# Substitutions in a nanobody against a Chloroflexota thioredoxin

Target, thioredoxin from Chloroflexota: MSELLSLNDSTFEKTVLQSAQPALIEFGAVWCAPCKRQEPILVELSKTWSDQCQFFKVDVDESTNLTMQFQVMSVPTMVLIVDGQEVERFTGLQNREKLVEKVEPYLS

Starting binder, a 116-residue nanobody: QVQLVESGGGLVQPGGRLRLSCAASGFDLSKYGVQWYRQSPGTERELVAAISRSVLMTDYGDSVKGRFTISRDNAKTTVYLEMNSLKPEDTATYYCSALTTTEEYWGRGTQVTVSS

Predicted structure:
Amino acid sequence: MSELLSLNDSTFEKTVLQSAQPALIEFGAVWCAPCKRQEPILVELSKTWSDQCQFFKVDVDESTNLTMQFQVMSVPTMVLIVDGQEVERFTGLQNREKLVEKVEPYLS
Amino acid sequence: QVQLVESGGGLVQPGGRLRLSCAASGFDLSKYGVQWYRQSPGTERELVAAISRSVLMTDYGDSVKGRFTISRDNAKTTVYLEMNSLKPEDTATYYCSALTTTEEYWGRGTQVTVSS
């Protein structure tokens, strides 16, 4: 069982902004119980879209600059980045169907 | 030398209020998100409240929403739990914690007893 790759303030630009692939980023925290339920869904989708979309997690207590930059006010929050721009945002626990509906149109 | 210390517990009547404090020695608590958990004998610890490092995010257990408030001082080195409208069900040992993906700090706990 794999986990999502971590991002932090120092790796974001190179990993996400300079990549041609879309990226779905989960902002979470160790104290966030819904985040633990969200993560298996995101891991499954990361395998389904392995060559089409990158998946990452950010800890809001460890990466405060990214958290403020994206104005994340609750956890979990997922943000979809395409061509360096936020194009979708999901707050709270999301089922697989909602994520597919909103993300799949950006994948090619 | 590294420690979290809770204070402010005690005996209070139903409907009363208490303020718990959590402080650290030997490390900089302002660099951590902080939580309060509680535990009664024979039960598992449950989350009572959490406050993020930035103070922008708070969360509460369902049973305490609207009655308890978590906060940090201006320096973010002391974390408080204001407990209002206390009920006998709130009786527990209250622990503060500072957790990261790789670190886990807990206090020894402070007892809160709500009884008439």

Residues are numbered sequentially along each chain, not by an antibody scheme. All structures and outcomes here were computed, and none was measured in an experiment.

The site on the target comprised the exposed tryptophan W31 and its neighbors, the stretch from D59 to E62 with its acidic side chains, a helix bearing T64, T67 and M68, and a loop from V72 to V75.

In the starting model, binder Q35, A50 and L99 gathered around target V30 and W31, while binder M57 lay against target V60, V72, M73 and S74. The backbone of binder R53 hydrogen-bonded to target D61, and binder T101 bonded to target E62. Each step was built on the incumbent, the best design up to that point, and compared with it.

## Step 1: G33->H + Q35->I + L56->I

With G33->H + Q35->I + L56->I, binding would probably have been compromised. In CDR1, Q35 had rested against target W31 and G33 had grazed target D61, while L56 in CDR2 had brushed target M73. The variant could not be placed reliably, perhaps because histidine needed room that glycine had left free.

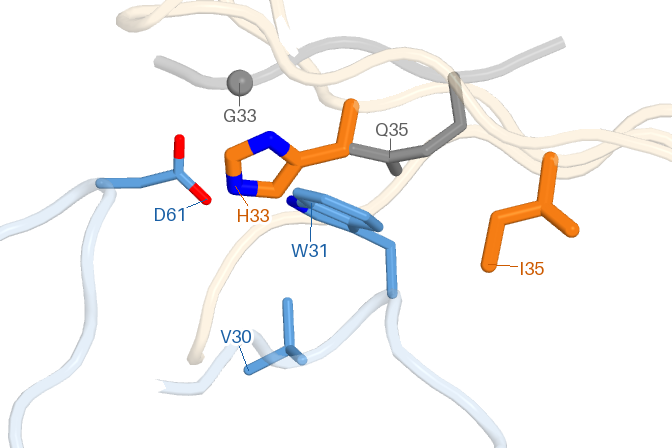
G33->H and Q35->I near target V30, W31 and D61, with old side chains gray, new ones orange and target residues blue. In every panel, a dashed line is a polar contact in that particular model; the text counts only contacts that most of the models share.

## Step 2: Q35->M + R53->D + T101->D

Probably, Q35->M + R53->D + T101->D left the binder holding the target far less tightly. No trustworthy complex emerged. The aspartates replaced the binder's hydrogen-bonding partners for target D61 and E62, so repulsion between like charges was a plausible cause.

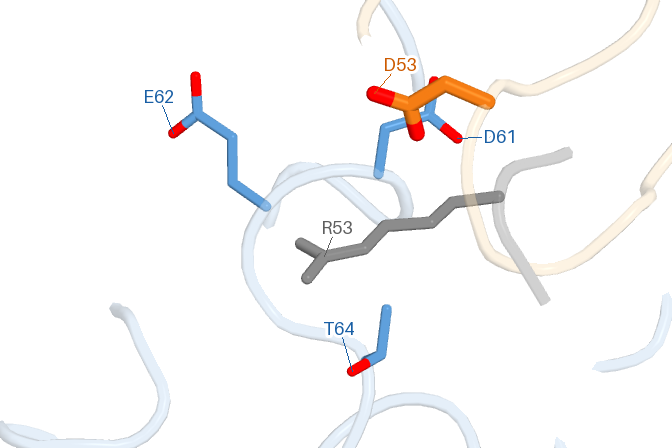
R53->D with target D61, E62 and T64.

## Step 3: R53->A + M57->L + L99->I

Variant R53->A + M57->L + L99->I was predicted to be affinity-enhancing, and it became the incumbent. A53 kept the backbone hydrogen bond to target D61, which needed no arginine side chain. L57 retained target V72, M73 and S74 and exchanged V60 for W31, a suitable partner for a branched hydrocarbon. I99 only skimmed target V30, while binder S54 gained contact with target M68. No single substitution could be credited.

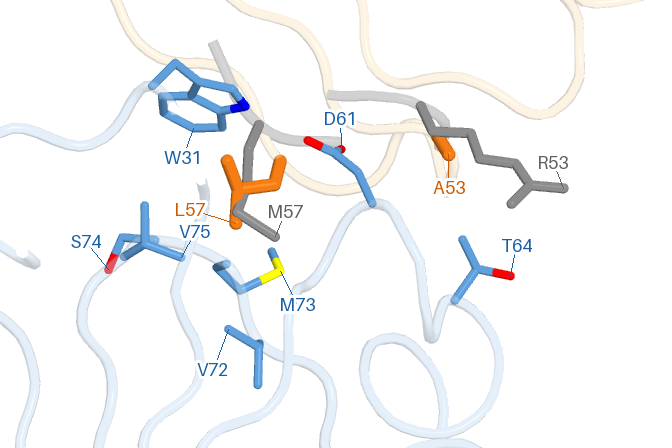
M57->L and R53->A with target W31, D61, T64 and V72 to V75.

## Step 4: S52->G + S54->A + L56->G

With S52->G + S54->A + L56->G, binding would probably have been about the same, and the incumbent stayed. The binder shifted: G52 lay lightly against target W31 and D61, A54 traded target T64 and M68 for a backbone bond to D61, and G56 gave up target M68.

Binder Q35 gained a hydrogen bond to the backbone of target W31, and binder V55 and I99 reached target T64 and W31, respectively. Binder D59 left target W31, however, and binder T101 lost its backbone bond to target E62. Gains and losses apparently balanced.

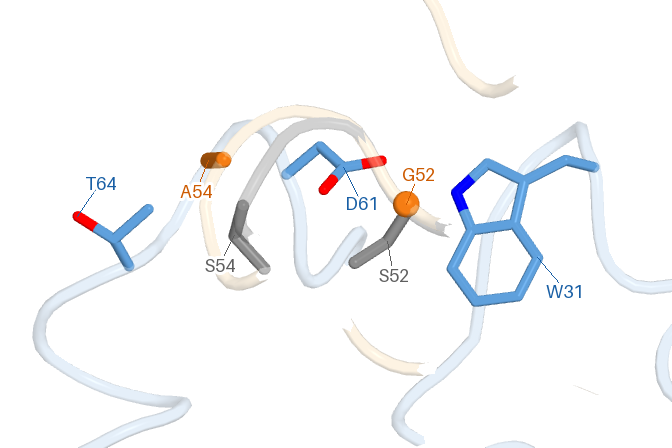
S54->A and S52->G with target W31, D61 and T64, the old binder overlaid on the new pose.

## Step 5: G33->S + S52->G + T101->V

Probably, G33->S + S52->G + T101->V left the binder much weaker. Its placement became uncertain. G52 had been tolerated in step 4, which cast suspicion on the other substitutions. Valine resembles threonine in shape but lacks the hydroxyl for bonding to target E62, and serine added bulk near target D61.

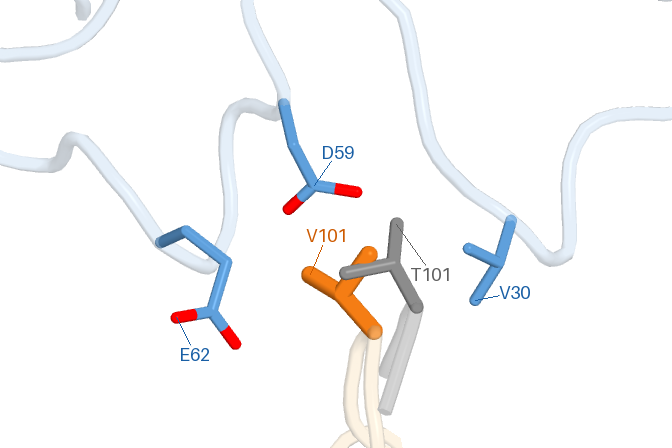
T101->V with target V30, D59 and E62.

## Step 6: G33->A + L56->N + L57->P

Variant G33->A + L56->N + L57->P was predicted to be strongly affinity-lowering, with no dependable binding geometry. It removed the leucines that had met target M68 and the patch between target W31 and S74. Proline also restricts the backbone and may have distorted CDR2.

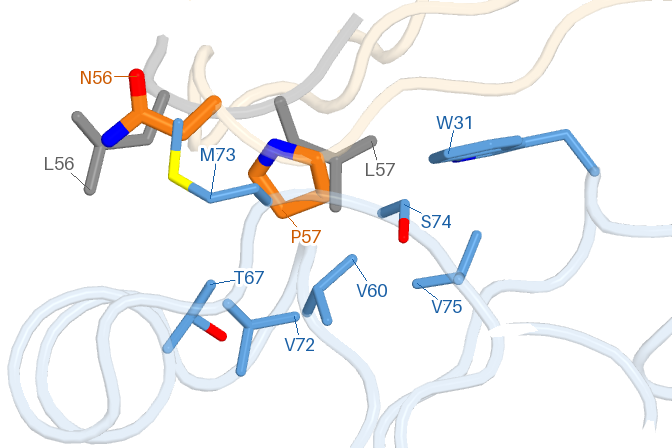
L57->P and L56->N with target W31, V60, T67 and V72 to V75.

## Step 7: G33->K + L57->Y + I99->W

With G33->K + L57->Y + I99->W, binding would probably have been badly compromised. All three side chains grew, near target D61, M73 and V30 respectively, and no convincing complex formed. Crowding may have outweighed any attraction between the lysine and target D61.

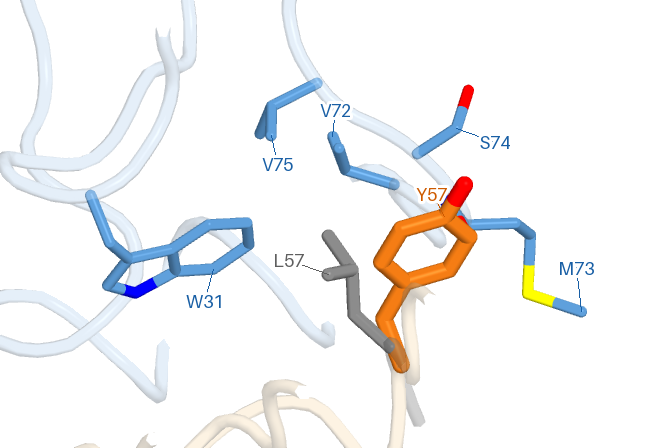
L57->Y with target W31 and V72 to V75, overlaid on the incumbent's pose.

## Step 8: G33->Y + A53->R + L57->Y

Probably, G33->Y + A53->R + L57->Y left the binder attached far more loosely. The model could not settle on an arrangement. R53 had been accommodated beside target D61 in the starting design, so the bulky tyrosines were the likelier obstacles.

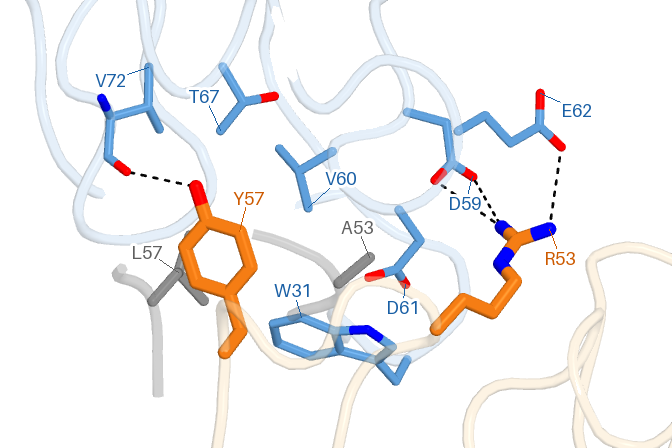
L57->Y and A53->R with target W31, D59 to E62, T67 and V72.

## Step 9: I51->H + S52->K + T100->R

Variant I51->H + S52->K + T100->R was predicted to lower affinity sharply, and its position was unresolved. Binder I51 and S52 had only grazed target D61, and binder T100 target V30 and E62. Such faint contacts explained little, but adding positive charge near the acids did not suffice.

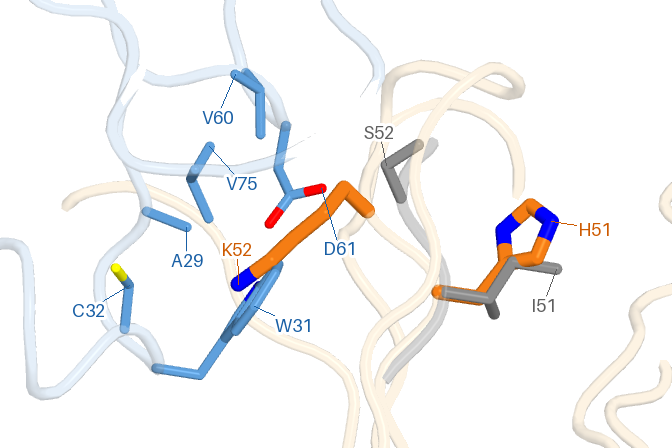
S52->K and I51->H near target W31, V60 and D61, overlaid on the incumbent's pose.

## Step 10: G33->R + A53->T + D59->V

With G33->R + A53->T + D59->V, binding would probably have suffered greatly. No credible complex was found. Binder D59 had leaned on target W31, and binder G33 and A53 had both adjoined target D61. Arginine and a branched threonine may have congested that corner.

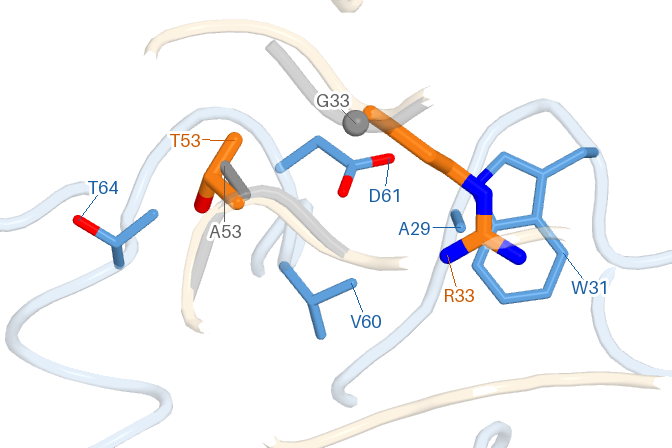
G33->R and A53->T near target W31, D61 and T64, overlaid on the incumbent's pose.

## Step 11: A53->R + T100->N + T101->K

Probably, A53->R + T100->N + T101->K left the binder with a much poorer hold. Its orientation was uncertain. Lysine complements target E62 in charge, but its long, flexible chain may not have reproduced the short-range hydrogen bonding of T101 in CDR3.

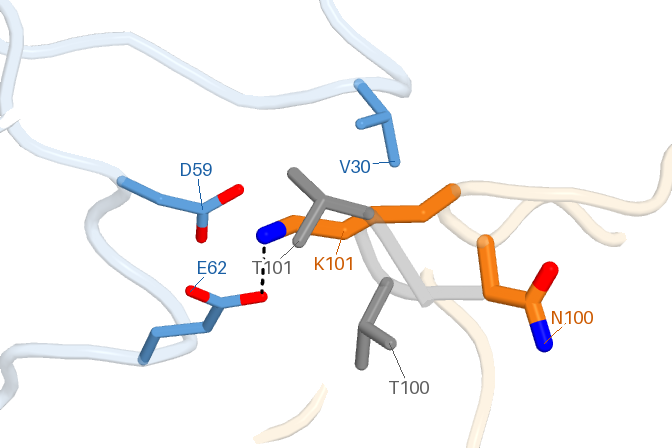
T101->K and T100->N with target V30, D59 and E62.

## Step 12: G33->D + S52->D + S54->M

Variant G33->D + S52->D + S54->M was predicted to be severely affinity-lowering and lacked a reliable fit. Both aspartates replaced small residues near target D61, inviting repulsion as well as crowding. Methionine demanded more space where binder S54 had met target T64 and M68.

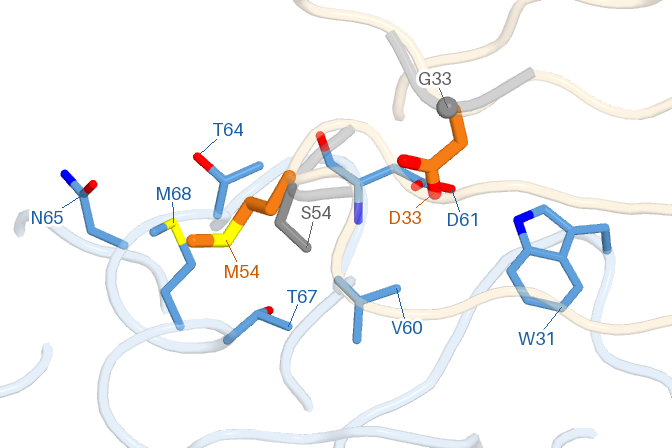
G33->D and S54->M near target W31, D61, T64 and M68, overlaid on the incumbent's pose.

## Step 13: Q35->F + I51->R + L57->Y

With Q35->F + I51->R + L57->Y, binding would probably have been heavily compromised. The complex was again poorly defined. Aromatic rings replaced two binder residues touching target W31 and may not have fitted around it. Arginine also put a charge at a position that usually faces a nanobody's core.

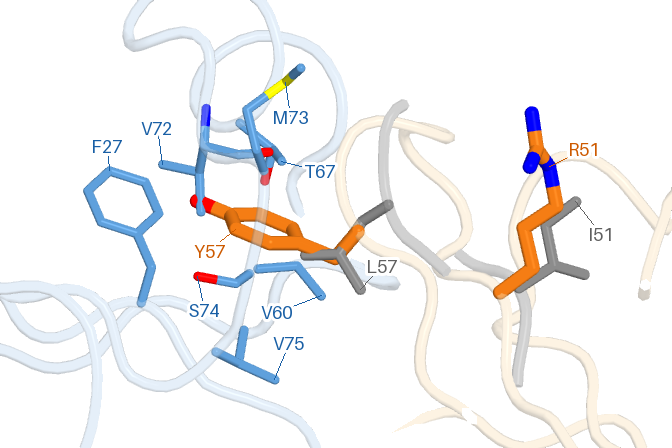
L57->Y and I51->R near target V60, T67 and V72 to V75, overlaid on the incumbent's pose.

## Step 14: V55->L + L56->G + I99->V

Probably, V55->L + L56->G + I99->V left the binder holding the target more tightly, and it became the incumbent. V55 had made no lasting contact, whereas the longer L55 lay along target T64, T67 and M68, whose methyl groups and methionine chain suit a nonpolar partner. G56 relinquished M68, and the smaller V99 settled against target V30 and W31.

The binder also moved. Its Q35 hydrogen-bonded to the backbone of target W31, its S52 met that tryptophan, and its D59 reached target P34. Binder S54 left the helix, and binder L57 left target S74. G56 had also appeared in step 4 without a net gain, so the benefit probably depended on its companions.

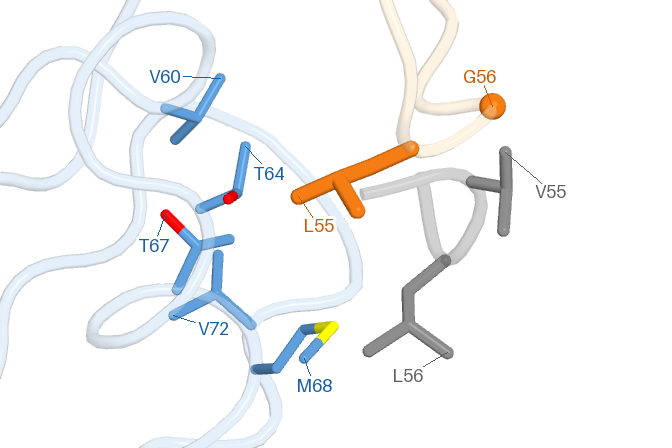
V55->L and L56->G with target V60, T64, T67, M68 and V72.

## Step 15: A50->V + S52->N + L57->N

Variant A50->V + S52->N + L57->N was predicted to reduce affinity greatly, and it could not be docked with confidence. All three original residues had touched target W31. Enlarging positions 50 and 52 may have squeezed the ring, while N57 offered a polar amide to nonpolar target V60 and M73.

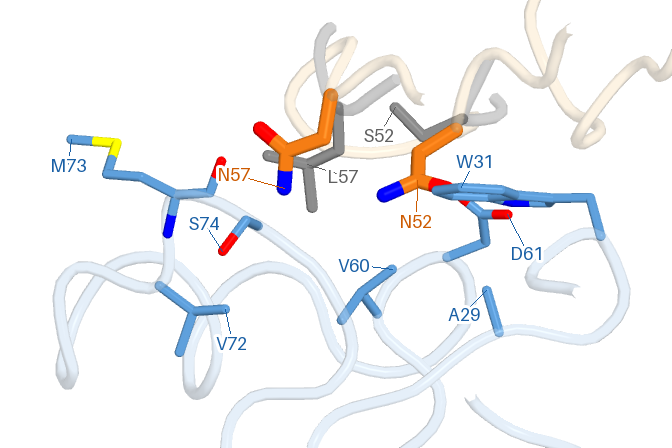
L57->N and S52->N near target W31, V60, D61 and M73, overlaid on the incumbent's pose.

## Step 16: S52->A + L57->T + T100->K

With S52->A + L57->T + T100->K, binding would probably have been far weaker. No clear binding mode remained. Shorter and more polar than leucine, threonine may have failed to span target W31, V60 and M73. The lost hydroxyl beside target W31 and the new lysine near target V30 could also have contributed.

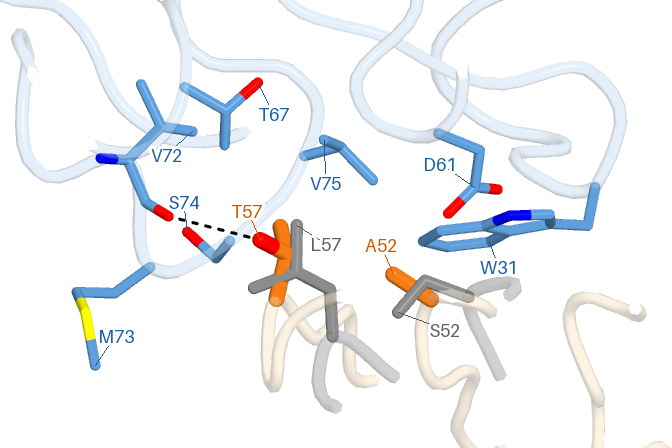
L57->T and S52->A with target W31, D61, T67 and V72 to V75.

## Step 17: I51->V + L55->Y + L57->R

Probably, I51->V + L55->Y + L57->R left the binder gripping much less firmly. Its placement was unreliable. I51 had scarcely reached target W31, but both leucines had been well engaged. Tyrosine may have been too large against the target helix, and arginine brought charge to the nonpolar patch around target M73.

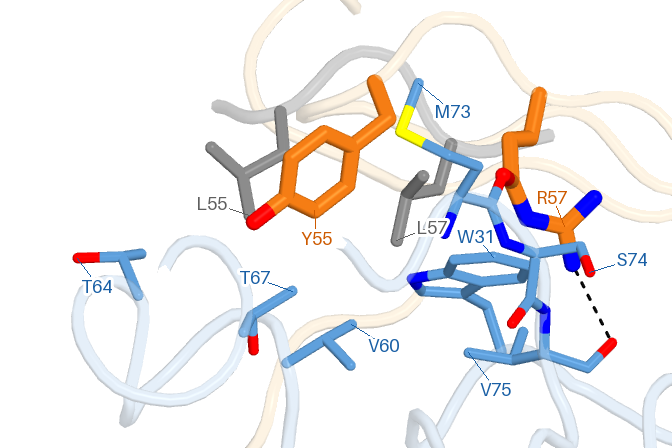
L57->R and L55->Y with target W31, V60, T64, T67 and M73 to V75.

## The resulting design

The best design came from step 14 and differed from the start by R53->A + V55->L + L56->G + M57->L + L99->V. It was predicted to bind far better than the starting nanobody, although its modelled interface was only moderately certain.

Final binder: QVQLVESGGGLVQPGGRLRLSCAASGFDLSKYGVQWYRQSPGTERELVAAISASLGLTDYGDSVKGRFTISRDNAKTTVYLEMNSLKPEDTATYYCSAVTTTEEYWGRGTQVTVSS

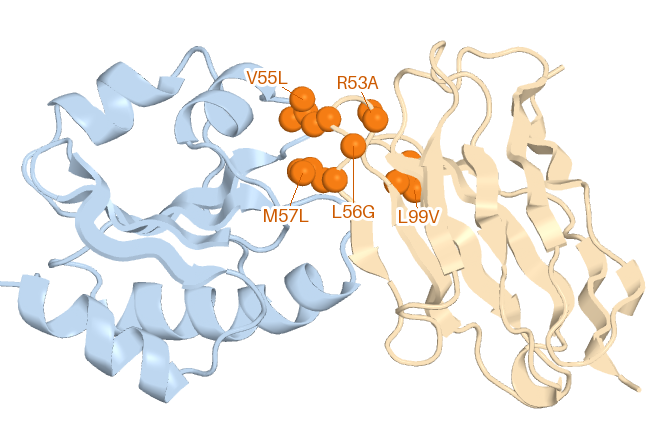
The final complex, with the target pale blue, the binder pale orange and side chains that differ from the start shown as orange spheres.

## What the predictions favor

The predictions favored enclosing target W31 with modest side chains: binder Q35, which also bonded to its backbone, small A50 and S52, and aliphatic L57 and V99. Leucine suited binder position 55, against target T64, T67 and M68, and position 57, against target V60 and M73. The target's acids were met by neutral hydrogen-bonding partners, the backbone of binder A53 for D61 and binder T101 for E62. Binder D59 added contact with target P34.

The predictions argued against acids facing target D61 and E62, and adding basic residues nearby never produced a gain. Every variant that replaced binder G33, Q35 or T101 fared worse, as did every one with a polar, aromatic or proline residue at position 57. Because substitutions always came in groups, these preferences remain inferences about combinations.